Sequence replacements in a nanobody against an HK97 gp10 family protein

The target is an HK97 gp10 family phage protein from Eubacteriales.

Target sequence: MPYKSNLNNVLSALEKAKKDALTTIGAFVKAEAQLRAPVGKKEDGDIDPGRLRRNIDFKVHDDNNGVDVGATNAVVNKKREPYAAWVEKGTSKMPAQPFLEPSVMDNLGKIEEIAGQKIKVNMGGK

Starting nanobody, numbered sequentially along the chain: QVQLQESGGGLVQAGGSLRLSCAASGSITNIIAMGWYRQAPGKQREFVAISYGPIRLYAGSVKGRFTISRDNAKNTVYLQMNSLEPEDTAVYYCNVLWEQELYWGQGTQVTVSA

Here is the predicted structure of the unmutated complex.
């Protein structure tokens, strides 16, 4: 009885610690990305300056094995255009202004200290 | 709802020290992480330090001079700033990670005169 109870308590504590680490990583990367995100100007045709910055968020995966950081397309414009990807990677008409990749890669050491391990970074969209 | 109150800013001569405090109010427990950012005039806000569990991380420009600490019973984070330089002049903001949300303070001014 006590040994089984102690094992379950340890497993639950480990799962909480992992979620707290992933949440901390997500929040840290979100804050860094918001600082780097460009803010458009109304005189340049941007009808909602700061929208990109406001839509950066994170989500710990439901399986508690990773965290996503990105910008939601639902509030970029009515056409749901991939504005965040255009800003990050640039287009034929607009130079790249990376905000997500540097937030991770410039801080990888700190992120790995929070995680207690090396991490895999995926910058591709889904 | 979390409210943050920074204090301890002010004017100090180069080489001096200040201790910033940031208390989180409300009936909150289990704050995951607490930290400090700063924004100098004409510059973007930048990371200064974070306290997460036993982990304390610092920006390279302040490592060895600044020390972050927490008092979990008071939901308060501190930033001990030693060997201050004019380049440390900025508004210092605390932040708190609670229930997967970041909360920010309004900031406290630190001015370091040459």
């Amino acid at each position: 009885m006590p040994y089984k109870s102690n094992l379950n308590n340890v497993l639950s504590a480990l799962e909480k610690a992992k979620k707290d680490a992933l949440t901390t990583i997500g929040a840290f990367v979100k804050a860094e990305a918001q600082l780097r995100a460009p803010v458009g100007k109304k005189e340049d045709g941007d009808i909602d300056p700061g929208r990109l910055r406001r839509n950066i968020d994170f989500k710990v995966h439901d399986d508690n094995n990773g965290v996503d950081v990105g910008a939601t397309n639902a509030v970029v414009n009515k056409k749901r255009e991939p504005y965040a990807a255009w800003v990050e990677k640039g287009t034929s008409k607009m130079p790249a202004q990376p905000f997500l990749e540097p937030s991770v890669m410039d801080n990888l050491g700190k992120i790995e200290e929070i995680a207690g391990q090396k991490i895999k970074v995926n910058m591709g969209g889904k | 709802q979390v409210q943050l109150q920074e204090s301890g800013g002010g004017l100090v001569q180069a080489g001096g020290s200040l201790r910033l405090s940031c208390a989180a109010s409300g009936s909150i427990t289990n704050i995951i992480a607490m930290g400090w950012y700063r924004q100098a005039p004409g510059k973007q806000r930048e990371f200064v330090a974070i306290s997460y569990g036993p982990i304390r991380l610092y920006a390279g420009s302040v490592k060895g001079r600044f020390t972050i600490s927490r008092d979990n019973a008071k939901n308060t984070v501190y930033l001990q700033m030693n060997s201050l330089e004019p380049e440390d002049t900025a508004v210092y903001y605390c932040n708190v990670l609670w229930e997967q949300e970041l909360y920010w303070g309004q900031g406290t001014q630190v001015t370091v005169s040459a």

All structures and binding changes described here are computational predictions, not laboratory observations.

Q: What do L57D, L97I and L102F do to the starting design, our first template?

A: The variant is far inferior by the score. In the template, CDR2 residue L57 rests against the target's K110, E113 and I114. In CDR3, L97 meets target T23, T24 and A27, and L102 also touches A27. The variant cannot be placed reliably on the target, and the three replacements cannot be judged separately. The template stays.

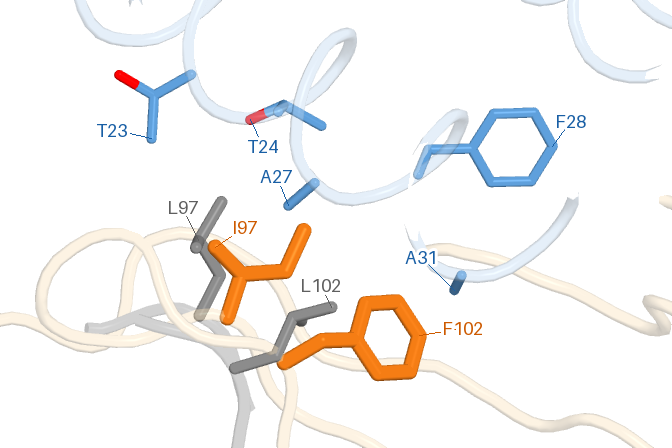
L97I and L102F near target T23, T24 and A27, with old side chains gray, new ones orange and target residues blue. Only one of the repeated predictions is pictured each time, with dashes for its possible hydrogen bonds; the text follows the consensus of the predictions, so the two can differ.

Q: What about L57A alone?

A: This is expected to reduce affinity sharply and is discarded. No dependable binding position emerges. Alanine is probably too short to cover target I114 and the hydrocarbon stems of K110 and E113 as leucine does.

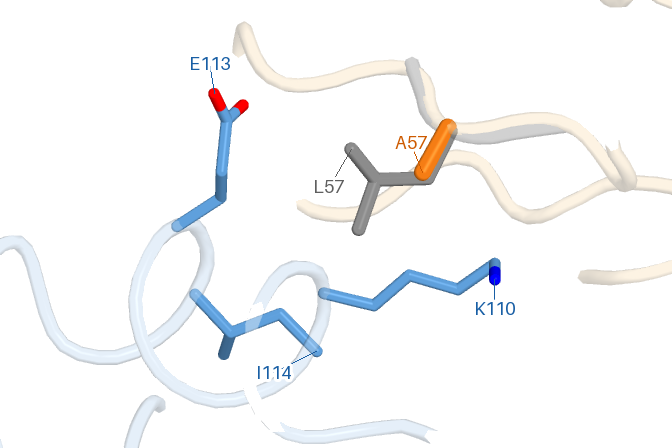
L57A, overlaid on the template's pose, with target K110, E113 and I114.

Q: How does Q100R fare in CDR3?

A: It is inferior by the score, so glutamine stays. Q100 lies against target T23. Arginine adds length and positive charge, but the resulting complex is too uncertain for contacts to explain the loss.

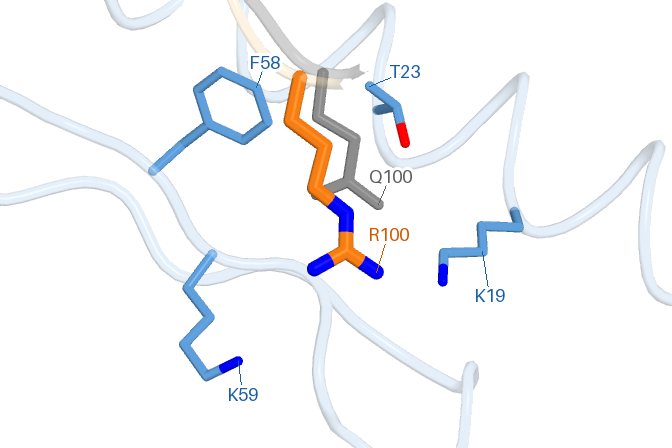
Q100R, overlaid on the template's pose, near target K19, T23, F58 and K59.

Q: What happens with Y52W and L102G together?

A: A large drop in affinity is expected, and neither is kept. Binder Y52 contacts target D20, A21, T24 and I114 and hydrogen-bonds to the A21 backbone, while L102 touches target A27. The variant has no reliable placement. Tryptophan may be too bulky, glycine may give up useful packing, or both.

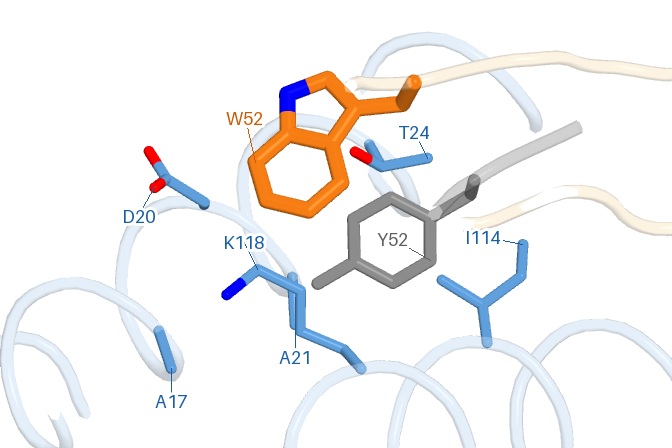
Y52W among target D20, A21, T24 and I114.

Q: What does L97F do?

A: By the score, it is far inferior. Leucine fits against T23, T24 and A27 on a target helix, whereas the phenylalanine variant finds no convincing fit. A broad, rigid ring may be the wrong shape for this spot. The template keeps leucine.

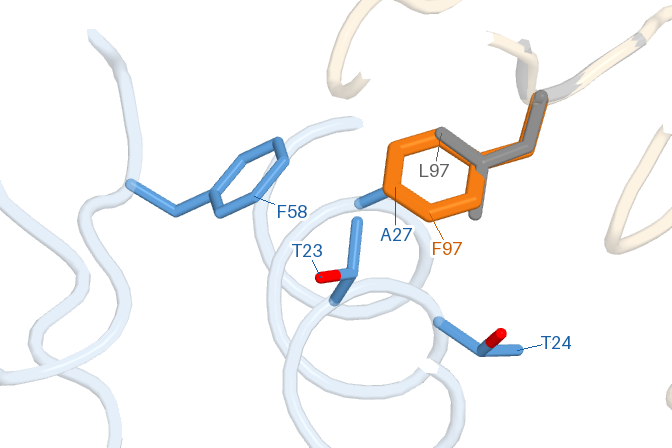
L97F, overlaid on the template's pose, with target T23, T24, A27 and F58.

Q: And L97R?

A: It too is expected to reduce affinity greatly and is dropped. Its contacts are uncertain, but the target threonines and alanine that leucine touches offer no negative charge to pair with arginine. Both single replacements suggest that this site prefers leucine's compact, nonpolar shape.

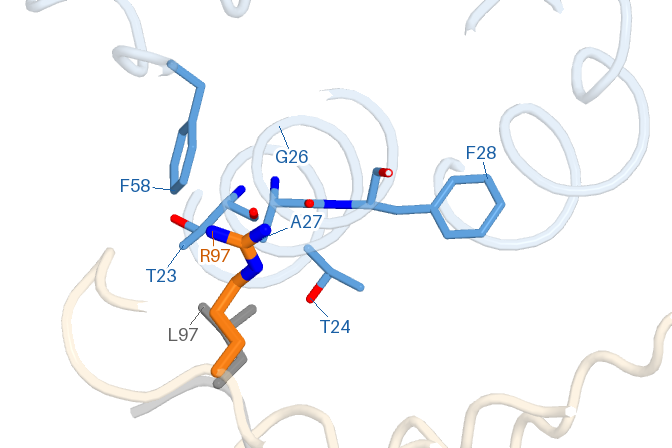
L97R, overlaid on the template's pose, near target T23, T24, A27 and F28.

Q: What is the effect of L102R?

A: The design is inferior by the score, leaving the template unchanged. Leucine makes a nonpolar contact with target A27, and with arginine the binding position becomes unclear. A charged group is plausibly a poor partner for alanine's methyl group.

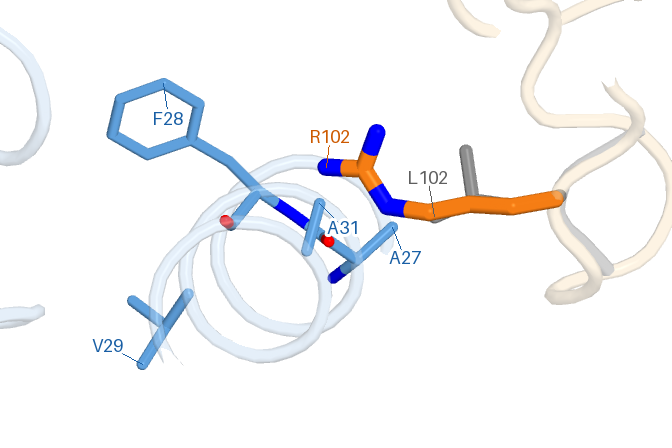
L102R, overlaid on the template's pose, beside target A27, F28 and A31.

Q: How does L57F compare?

A: It is expected to enhance affinity and becomes the template. Phenylalanine keeps leucine's partners, target K110, E113 and I114, and may cover their nonpolar surfaces more fully, which fits the loss with alanine.

The nanobody also shifts. Its Y37 now reaches target A31, and its I50 meets target T24 and F28. Binder I32 leaves target D20 and T23, and Y52 loses its hydrogen bond to the target A21 backbone. Some of the benefit may come from this repositioning.

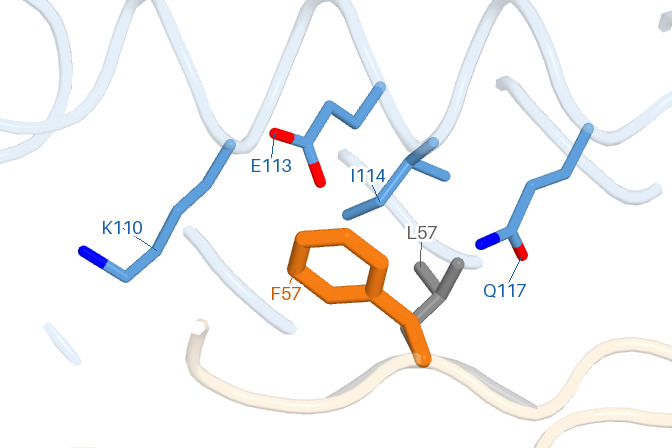
L57F, with the earlier binder overlaid on the new pose, near target K110, E113 and I114.

Q: What comes of combining A33G, P54G and Q100R?

A: The combination is inferior by the score and is set aside. Binder A33 grazes target A27, while G33 has no stable contact. P54 brushes target K16, D20 and N122, and G54 only D20. R100 retains glutamine's backbone hydrogen bond to target K30, adding a salt bridge to target D57 and a hydrogen bond to the target F58 backbone. Elsewhere, binder K63 forms a salt bridge with target E113, and L102 leaves target Q34.

These contacts do not readily explain the decline. One possibility is that two new glycines make the loops too flexible.

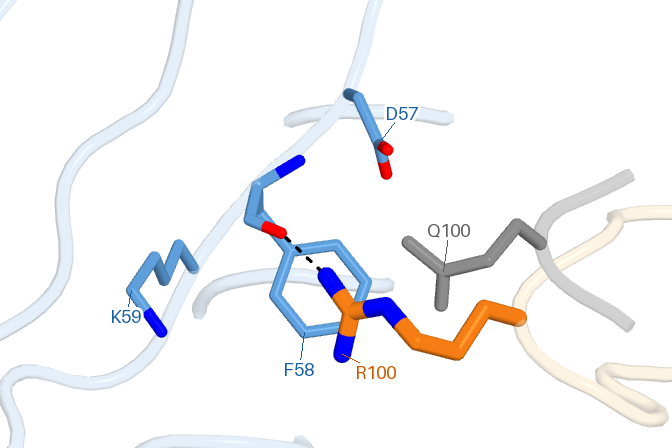
Q100R beside target D57, F58 and K59.

Q: What about F57H with L102Q?

A: Expected affinity falls steeply, so the template stands. There, F57 covers target K110, E113 and I114, and L102 lies along target K30, A31 and Q34. The variant yields no trustworthy complex. Both replacements put polar groups at packing sites, and either could be responsible.

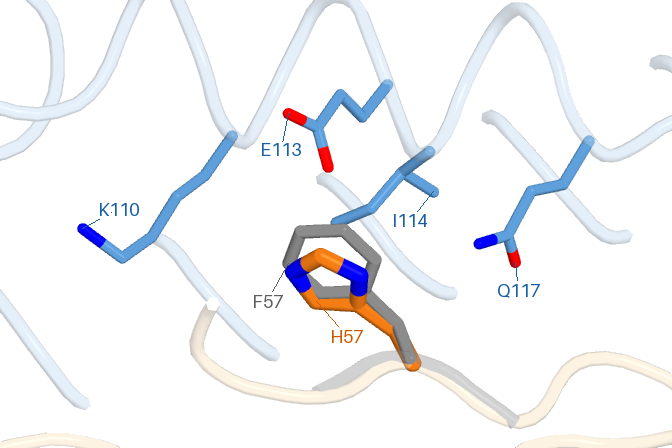
F57H, overlaid on the template's pose, with target K110, E113 and I114.

Q: What do Y52G, G53Q and P54T do in CDR2?

A: This design is superior by the score, and all three enter the template. Y52 had been resting on target D20 and T23, while G52 only skims D20 and T24. Binder G53 had no lasting contact and P54 only faint ones. Now Q53 and T54 both hydrogen-bond to target D20 through their backbones, Q53 also packs against it, and the T54 side chain adds a hydrogen bond. Binder I32 regains target T23.

Unlike proline, threonine has a backbone NH and a hydroxyl to offer a carboxylate, and removing tyrosine may let the loop approach. The trial does not separate these contributions.

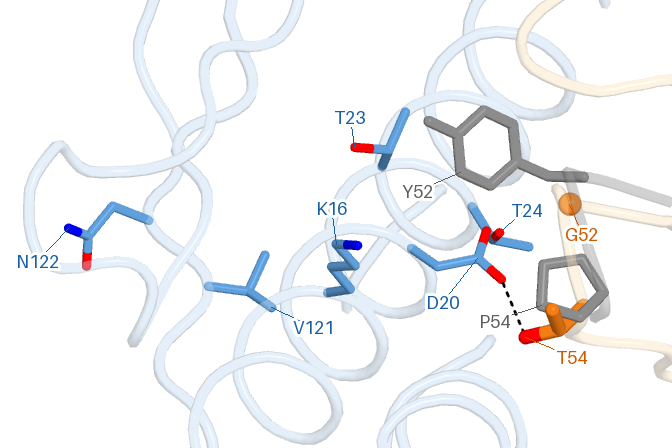
P54T and Y52G near target K16, D20, T23 and T24.

Q: How do I50L, G52F and L97F fare together?

A: They are expected to reduce affinity substantially, and none is retained. In the template, I50 contacts target T24, A27 and F28, G52 sits lightly by target D20 and T24, and L97 meets target A27 and F58. The variant's placement is unresolved. L97F was costly on an earlier template, but the other replacements may also hurt.

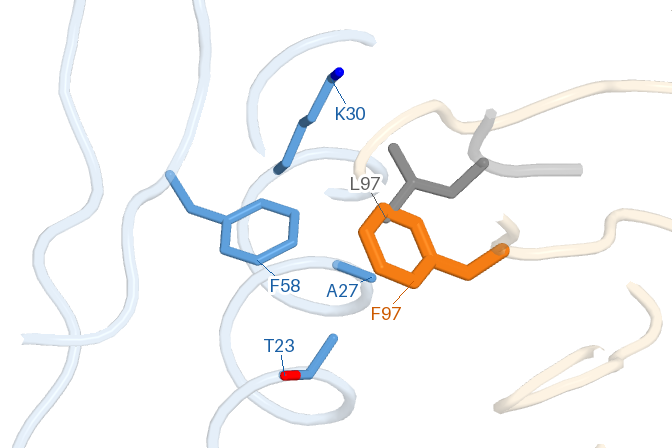
L97F among target T23, A27, K30 and F58.

Q: What happens with G52S, F57W and L97I?

A: The result is far inferior by the score and is discarded. Serine turns glycine's light contacts into hydrogen bonds with target D20 and T24, and binder E101 gains a salt bridge to target K30. However, W57 keeps target K110 and I114 but loses E113, and I97 keeps target A27 but loses F58. Binder F47, I50 and L102 also lose target K110, F28 and Q34, respectively. The added polar bonds apparently cannot offset the lost packing.

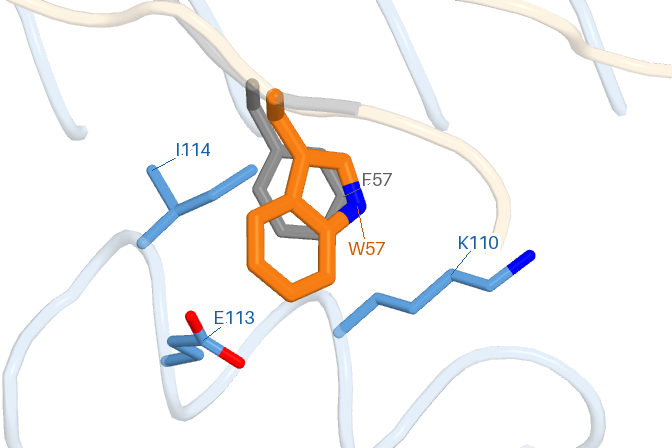
F57W with target K110, E113 and I114.

Q: What does G52L do by itself?

A: It is expected to reduce affinity markedly, so glycine remains. Glycine makes only glancing contact with target D20 and T24, yet leucine leaves the nanobody without a clear binding position. With the loop now bonded to D20, a large side chain may push it away. Sparse contact need not mean spare room.

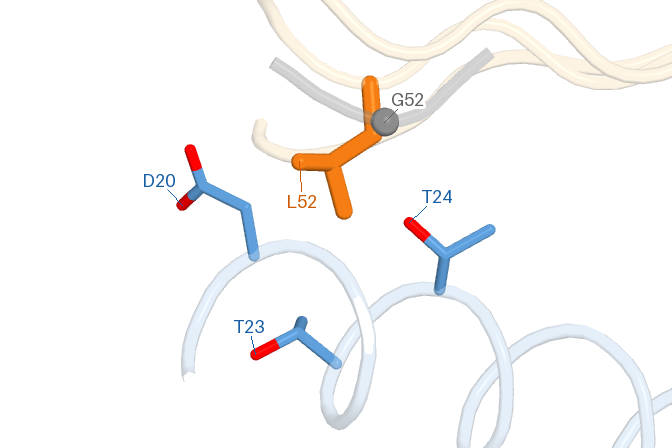
G52L beside target D20, T23 and T24.

Q: What about A33V and E101H?

A: The pair is superior by the score and joins the template. Where alanine in CDR1 only grazed target A27, valine packs against both T23 and A27. Binder E101 lightly touched target K30 and R54, and histidine brushes only K30. Meanwhile, binder L97 loses target A27. Valine's extra methyl groups may fill a small gap, though removing the charge at binder position 101 could also matter.

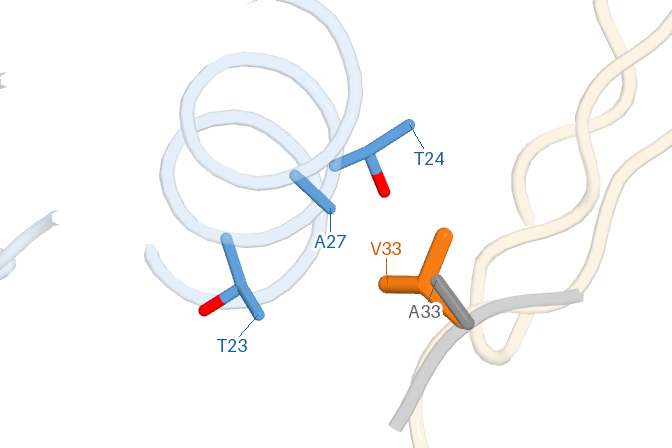
A33V near target T23, T24 and A27.

Q: How does L102F fare on its own?

A: Lower affinity is expected, and leucine stays. Phenylalanine keeps target K30 and A31 and adds A27, while binder Q100 gains target D57. But binder V33 loses target T23, and framework W104 loses both its packing with target A31 and its hydrogen bond to Q34. The ring seems to gain contact at its neighbors' expense.

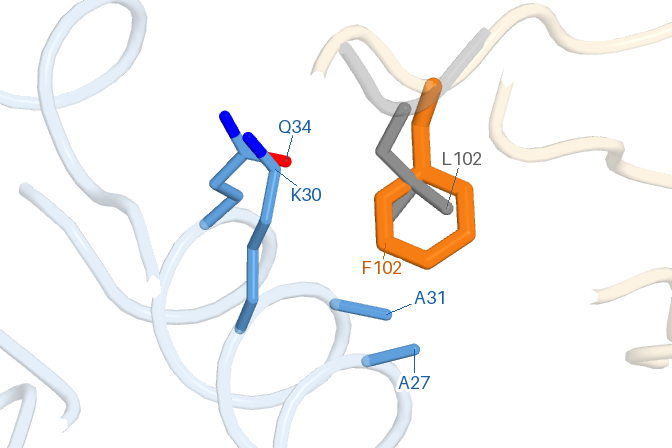
L102F among target A27, K30, A31 and Q34.

The best design overall carries A33V, Y52G, G53Q, P54T, L57F and E101H. It is far superior to the start by the score, and its interface is predicted with confidence.

Final sequence: QVQLQESGGGLVQAGGSLRLSCAASGSITNIIVMGWYRQAPGKQREFVAISGQTIRFYAGSVKGRFTISRDNAKNTVYLQMNSLEPEDTAVYYCNVLWEQHLYWGQGTQVTVSA

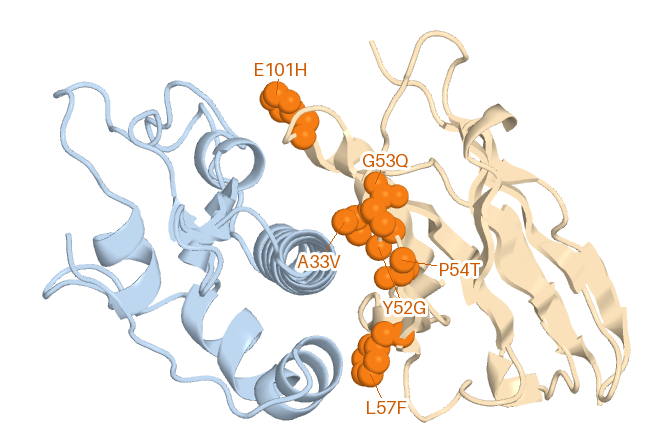
The final complex, with the target pale blue, the binder pale orange and side chains that differ from the start as orange spheres.

The predictions favor a binder that lays well-fitted nonpolar side chains along this target's helices. At binder position 57, phenylalanine is the best option tried against target K110, E113 and I114. Leucine is preferred at 97, against target F58, and at 102, against target K30 and A31. Binder V33, which arrived with H101, covers target T23 and A27, while I50 covers target T24 and F28. The untested framework residues Y37, R45, F47 and W104 extend the interface across target F28, A31, E32, Q34, L35 and K110.

The favored polar anchor is target D20, held by the backbone of binder residues 53 to 55 and the T54 hydroxyl, with glycine at 52. Binder Q100 adds a backbone hydrogen bond to target K30.

The predictions argue against alanine at binder position 57, bulk at 52 in the remodeled loop, phenylalanine at 97 or 102, and arginine at 97, 100 or 102. They also caution against trading established packing for extra hydrogen bonds or salt bridges.